Substitutions at the interface between a nanobody and a winged helix-turn-helix protein

The surface covered by the binder was a patch of helices and adjoining loops, bearing charged, polar and hydrophobic side chains, on a winged helix-turn-helix domain-containing protein from Enterococcus hulanensis. The binder was a nanobody of 115 residues. All structures and binding outcomes described here were computed, and none was measured.

Target sequence, possibly one domain of the protein: PVHPKKNLTISSLPLSASEERLLTILYQHQTVVTSREDLCREMWRKPKTHSTMSQLSTLVSKLKRKLEEVGLNGEIIETSWGQGYRLSEQAYEQLYMEEH

Starting nanobody sequence: QVQLQESGGGLVQAGGSLRLSCAASGSIKGENQITWYRQAPGKQREWVATMRNPDDEFYASSVEGRFTLSRDNAKNTVYLQMNSLKPEDTAVYYCNLFPPRKPYWGQGTQVTVSS

Modelled complex:
């Protein structure tokens, strides 16, 4: 038998504030790629620097690990040539952000 | 589901200005987010600008300082004022509302910037 699809509410995931913010930004962009520079600007309102790029890479890695722990493997896709990130279609369909 | 309709595109010379409209079929609430994307022929769709809250606006680096979002709640419409247009801004422009957001791309509105 087919089991009902279970959506995971972003706010209920065991994420740090920064991890949740990043996931929310990626979720709000659906599956559209957001460049690393634009992600830094959305995350911290700062221009791209070596430091903010390193912080972004670390944060993406931490977020990926935590998503794997809740069963969402491979859900953040780094585009070819390391230009940016997006959610997979599967992740976008499985995640839910609470509506007001 | 709220439907969005883009309008205001057209042909404009480089250096010119154009205002796009994103009109909603239902009320746009203060917590709603409106995002503009664009897609040029042969390229992937890219983010342009987001109005997350009435006073919380984000712009892609390629348009920062040239494009400005504004909102008219009485008309359930968000505007994208595009100044100092460049040929590189030529694309079909789309808007999306969040929440709710579904993978949905309407026909958009064409912007063509001639040199």

Residues were numbered sequentially along each chain, without an antibody numbering scheme. All substitutions were in the binder, and each variant was built on and compared with the best design so far, termed the reference. In the starting model, the binder's three complementarity-determining regions (CDRs) and its framework all met the target. Framework Y37 lay against target H29 and V32, W47 against target H29, D38 and E42, and W105 against target V32.

Y59W/Y104W, compared with the starting design, was predicted to preserve affinity for the target. Position 59 in CDR2 only grazed target R41 with either ring, and position 104 in CDR3 had no lasting contact before or after. The larger rings apparently found no additional surface to cover.

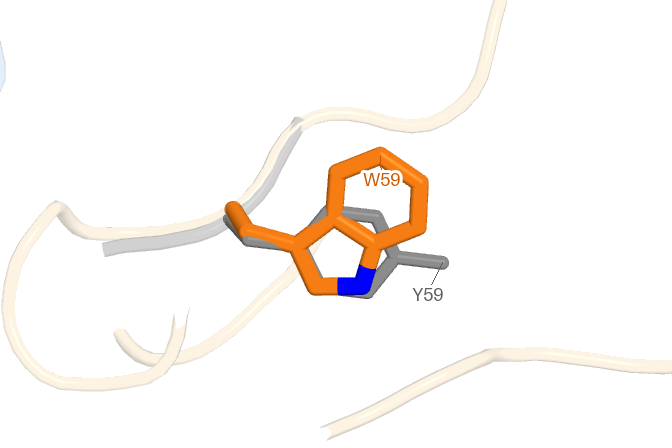
Y59W, with no target residue near enough to draw; close-ups show the old side chain in gray, the new in orange and any target residues in blue. In every panel, a dashed line is a polar contact in that particular model; the discussion ignores those that don't recur across predictions.

According to the prediction, the R52Y variant bound far worse than the reference. R52 in CDR2 had formed a salt bridge with target E42, although it also lay near the like charge of target R21. Losing the bridge may have mattered, but the variant could not be placed reliably on the target, so the cause remained uncertain.

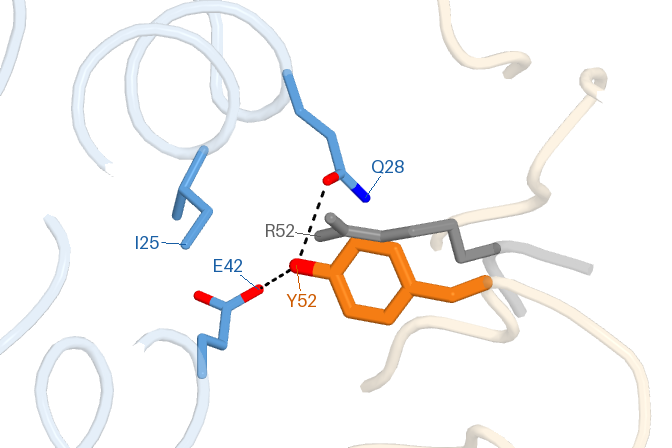
R52Y, shown with target I25, Q28 and E42.

The predicted effect of T50L/D56S, both in CDR2, was to reduce binding relative to the reference. T50 had lightly touched target H29, and D56 had formed a salt bridge with target R45. Serine cannot supply that charge, and leucine needs more room than threonine, but no dependable model of the complex emerged to support either explanation.

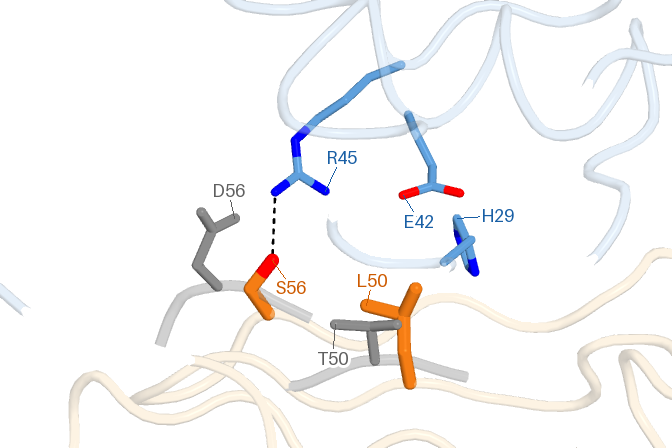
T50L/D56S, shown with target H29, E42 and R45.

K29Y/Y59W was predicted to leave affinity about where it stood in the reference. Neither lysine nor tyrosine at position 29 in CDR1 engaged the target steadily, and W59 again only brushed target R41. Elsewhere, the hydrogen bond from binder Q33 to target Q28 disappeared without evident cost.

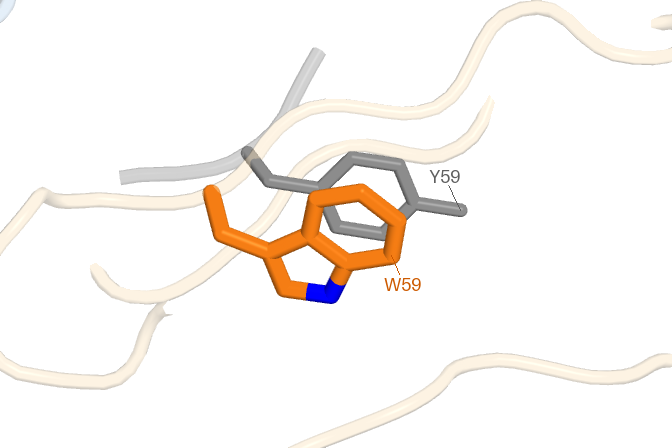
Y59W, with no target residue close enough to be shown.

In the prediction, the P99L/Y104W variant bound much as the reference did. P99 in CDR3 had rested against target E99, which leucine scarcely reached, and position 104 still found no steady partner. The proline contact therefore seemed dispensable.

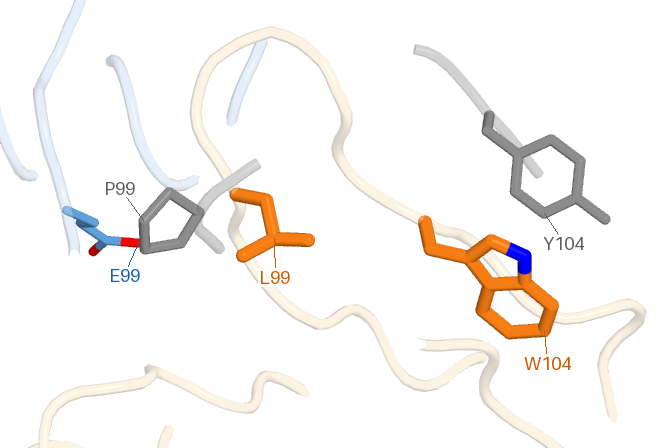
P99L/Y104W, shown with target E99.

E31I/F98I/K102H had essentially no effect on computed binding. In CDR1, I31 lost the contact that glutamate had made with target H100. In CDR3, I98 gave up the phenylalanine's packing against target Y27, Q28 and M97, while position 102 remained at the margin near target Y92. New contacts may have compensated, since binder P99 now lay against target Q28 and Q30, and the backbone of binder P100 hydrogen-bonded to target Y92.

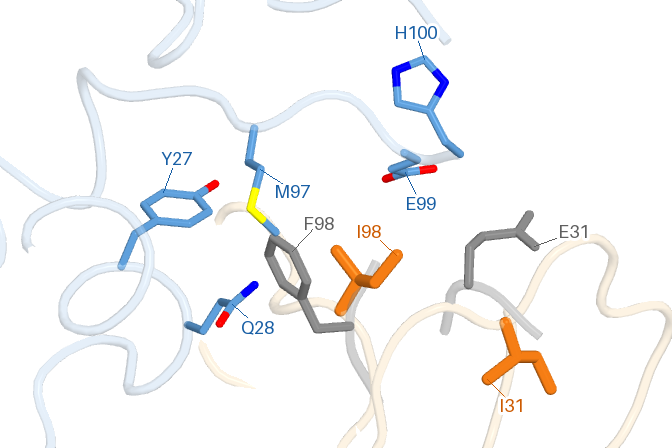
F98I and E31I, shown with target Y27, Q28, M97, E99 and H100.

Q33I/P100R, compared with the reference, was predicted to enhance affinity. Isoleucine in CDR1 kept the packing against target Q28 but lost the glutamine's hydrogen bond to it. In CDR3, where proline had only skimmed target E99, R100 made a backbone hydrogen bond to target Y92. Removing the proline may have let the loop settle differently, although the two contributions could not be separated. This variant became the reference.

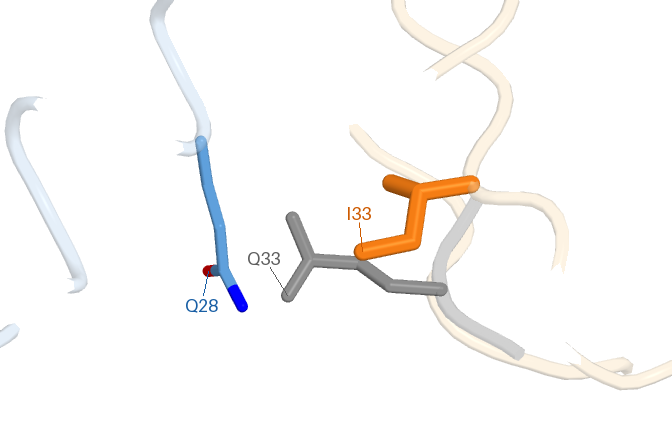
Q33I, shown with target Q28.

According to the prediction, the R52Y/R101N variant bound worse than this new reference. R52 had offered a hydrogen bond to target Q28 and a salt bridge to target E42, whereas tyrosine packed against both and hydrogen-bonded to the glutamate. Position 101 in CDR3 lost its marginal contact with target Y92, from which binder R100 and P103 also disengaged. The cost could have arisen in either loop.

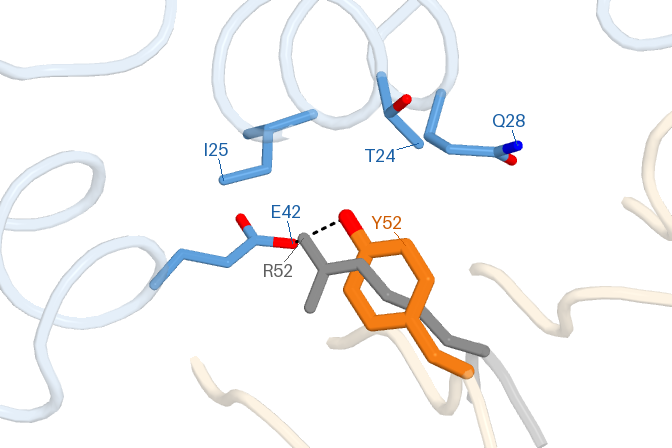
R52Y, with the old binder laid onto the new pose, beside target T24, I25, Q28 and E42.

The modelled effect of P103N on binding was negligible. The CDR3 proline had lain against target Y92, while asparagine hydrogen-bonded to target E93 and, through its backbone, to target Q30. Binder K102 gained contacts with target Y27 and Y92 as binder R100 lost its backbone bond, suggesting an exchange of roughly equivalent interactions.

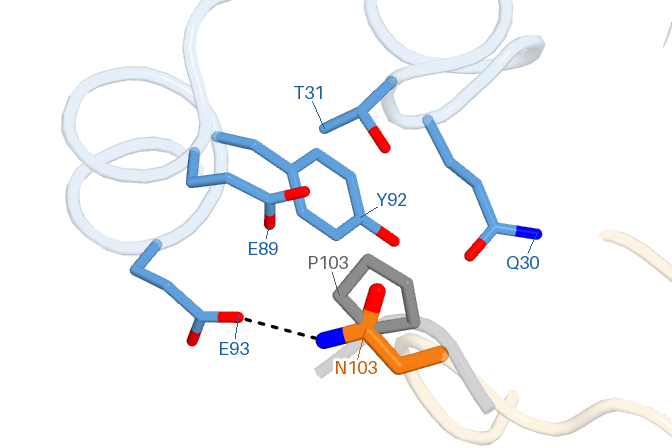
P103N, shown with target Q30, T31, E89, Y92 and E93.

F58L/P103G was predicted to raise affinity above that of the reference. Leucine in CDR2 packed against target E42 and R45, where the reference's phenylalanine had reached only the former. Glycine largely surrendered the proline's contact with target Y92, but binder K102 gained packing against target Y27, and binder Y37 against target H29. A better fit in CDR2 or a more pliable CDR3 may have outweighed contacts lost at binder I33 and R100. Both substitutions were carried forward.

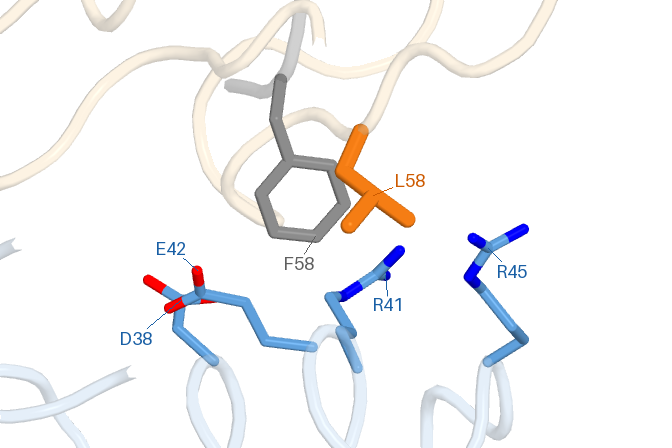
F58L, shown with target D38, R41, E42 and R45.

As modelled, the D56N/Y59F/K102F variant bound worse than the reference. The salt bridge from position 56 to target R45 became a hydrogen bond. K102 had packed against target Y27, Y92 and Y96 and bonded to the backbone of target Y92, E93 and L95, but phenylalanine kept only the packing against target Y92. A new bond from the F59 backbone to target R41 apparently did not offset these losses.

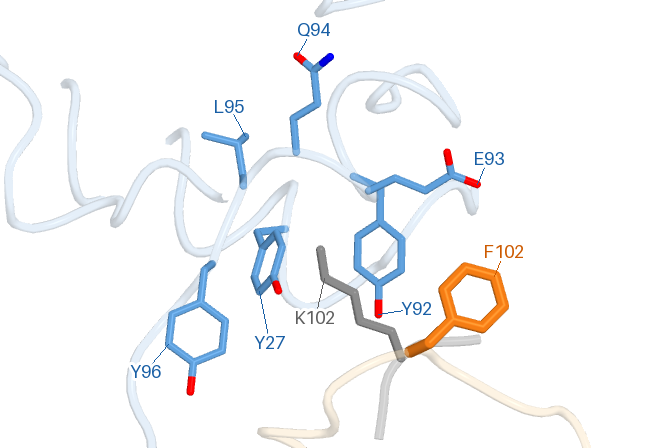
K102F, shown with target Y27, Y92, E93, Q94, L95 and Y96.

The expected effect of I33V/P99R/K102I was to weaken binding relative to the reference. Position 33 remained in faint contact with target Q28, R99 lost the proline's packing against target E99, and I102 retained none of the lysine's network. Binder R100 gained a salt bridge to target E99, and binder R101 met target Y96, suggesting a rearranged but less suitable CDR3.

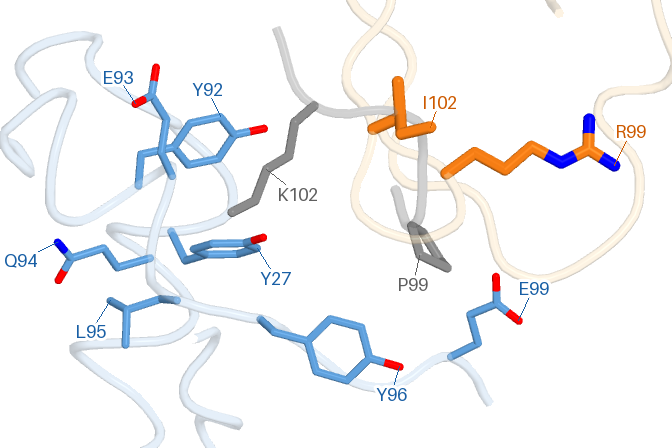
K102I and P99R, shown with target Y27, Y92, E93, Q94, L95, Y96 and E99.

K29S/F98R, compared with the reference, was predicted to reduce affinity greatly. Position 29 had no stable contact with either side chain. F98 had lain against target Y27, Q28 and M97, of which arginine kept only the methionine, and binder P99 lost its packing against target E99. A charge in place of the ring was the likelier cause, though it was not tested alone.

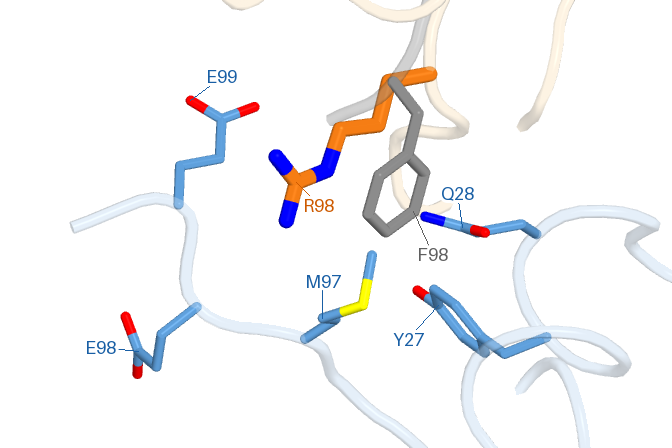
F98R, shown with target Y27, Q28, M97, E98 and E99.

According to the prediction, the D56F/F98L variant bound far worse than the reference. F56 lay against target R45 but could not pair with its charge as aspartate had, and binder L58 lost contact with the same arginine. L98 still reached target Q28 and M97 but no longer target Y27. Two parts of the interface were thus disturbed together, and either could have dominated.

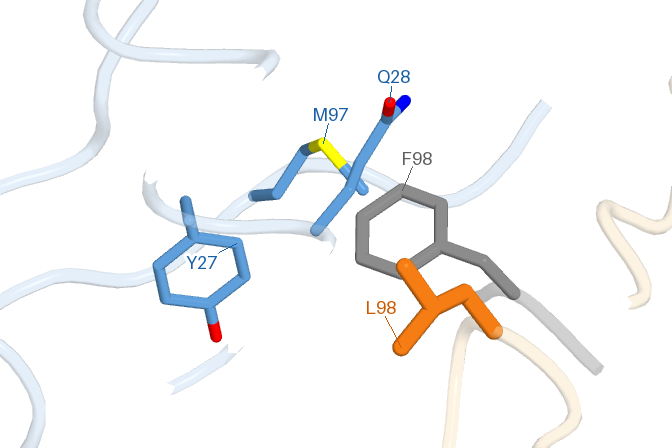
F98L, shown with target Y27, Q28 and M97.

L58V/K102T did essentially nothing to predicted binding. Valine kept the leucine's contacts with target E42 and R45 and added target R41, while threonine only brushed target Q30 and Y92. Unless the valine compensated, the extensive network of binder K102 was worth less than it appeared, which cautioned against blaming the earlier declines on that position alone.

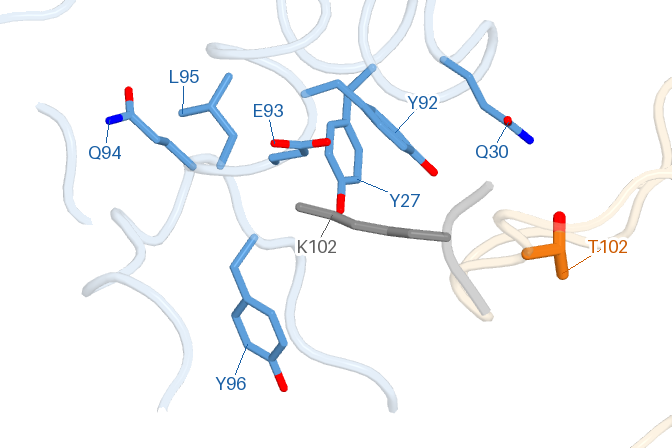
K102T, shown with target Y27, Q30, Y92, E93, Q94, L95 and Y96.

Y59D, compared with the reference, was predicted to enhance affinity. Where tyrosine had hardly met target R41, aspartate formed a salt bridge and a backbone hydrogen bond with it. Binder E64 lost its own bridge to that arginine, and binder K102 lost some hydrogen bonds. The gain belonged to this single substitution, probably because it supplied a well-placed negative charge that none of the aromatic residues tried here could offer. It was retained in the reference.

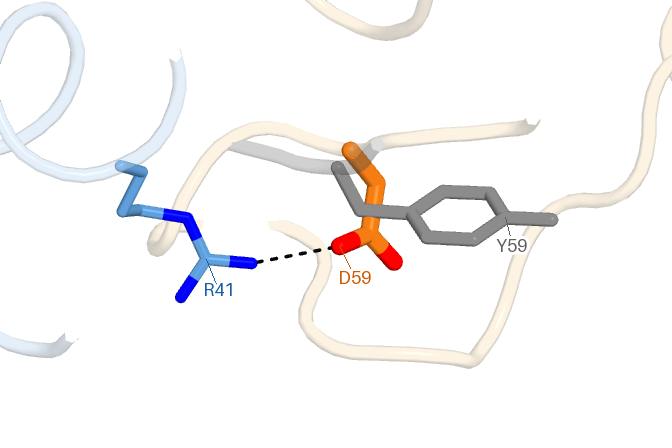
Y59D, shown with target R41.

In the prediction, the R52Y/P99D/R101N variant bound better than the reference, and so replaced it. Tyrosine exchanged the salt bridge to target E42 for a hydrogen bond and lost the bond to target Q28, but removed a positive charge near target R45. D99 lost the proline's contact with target E99. Position 101, previously unengaged, now packed against target Y96 and hydrogen-bonded to target Y27 and the backbone of target M97, while binder F98 left that methionine for target Q30 and Y92. Since R52Y/R101N had earlier been unfavorable, the reversal presumably depended on P99D, on the substitutions adopted in between, or on both.

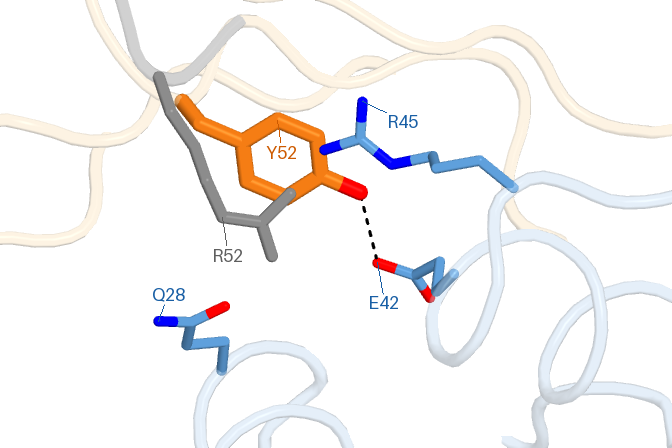
R52Y, shown with target Q28, E42 and R45.

The computed effect of L58V/D59Y was to reduce binding relative to the reference. Valine, like leucine, packed against target R41, E42 and R45, but the restored tyrosine lost the salt bridge and backbone bond to target R41. Hydrogen bonds from binder S61 to target D38 and from binder N96 to target Q30 were also lost. Given the result for Y59D alone, removal of the aspartate was the probable cause.

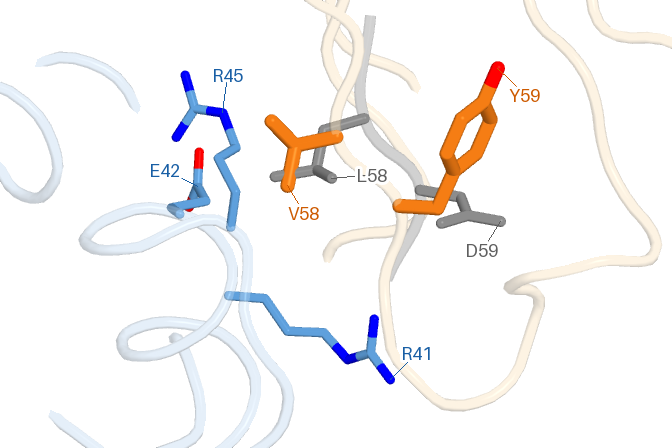
L58V/D59Y, shown with target R41, E42 and R45.

The best design overall carried Q33I/R52Y/F58L/Y59D/P99D/P100R/R101N/P103G. It was predicted to bind far better than the starting nanobody, and its interface was modelled with confidence.

Final nanobody sequence: QVQLQESGGGLVQAGGSLRLSCAASGSIKGENIITWYRQAPGKQREWVATMYNPDDELDASSVEGRFTLSRDNAKNTVYLQMNSLKPEDTAVYYCNLFDRNKGYWGQGTQVTVSS

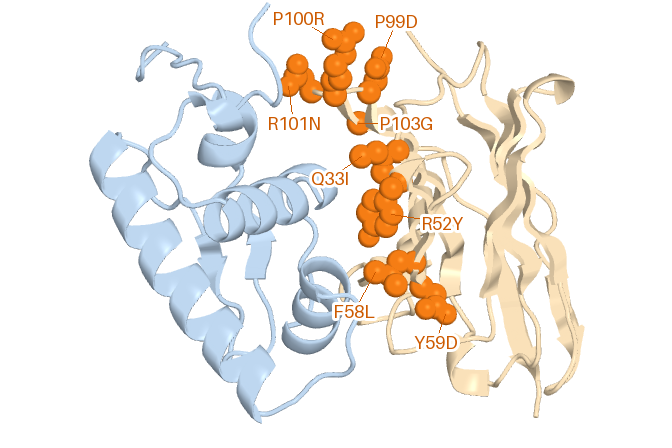
The final complex, with the target in pale blue, the binder in pale orange and side chains that differ from the start as orange spheres.

Taken together, the predictions favored an acidic CDR2 facing the target's arginines, with binder D59 paired to target R41 and binder D56 to target R45. Every variant that replaced D56 fared worse, although each carried other substitutions too. An aliphatic side chain suited binder position 58, while position 52 called for a polar partner for target E42, with tyrosine succeeding only alongside the later changes. The unvaried framework aromatics Y37, W47 and W105 continued to cover the surface around target H29 and V32.

In CDR3, the predictions favored phenylalanine at 98 against target Y27 and Q28, accompanied in the best design by R100 paired with target E98, a hydrogen-bonding asparagine at 101 and glycine at 103. Larger rings at binder positions 29, 59 and 104 brought no evident benefit. The changes to avoid were removal of either aspartate at 56 or 59, R52Y alone in the starting sequence, and probably arginine or leucine at 98, although isoleucine there was tolerated in an early variant whose neighboring residues made new contacts.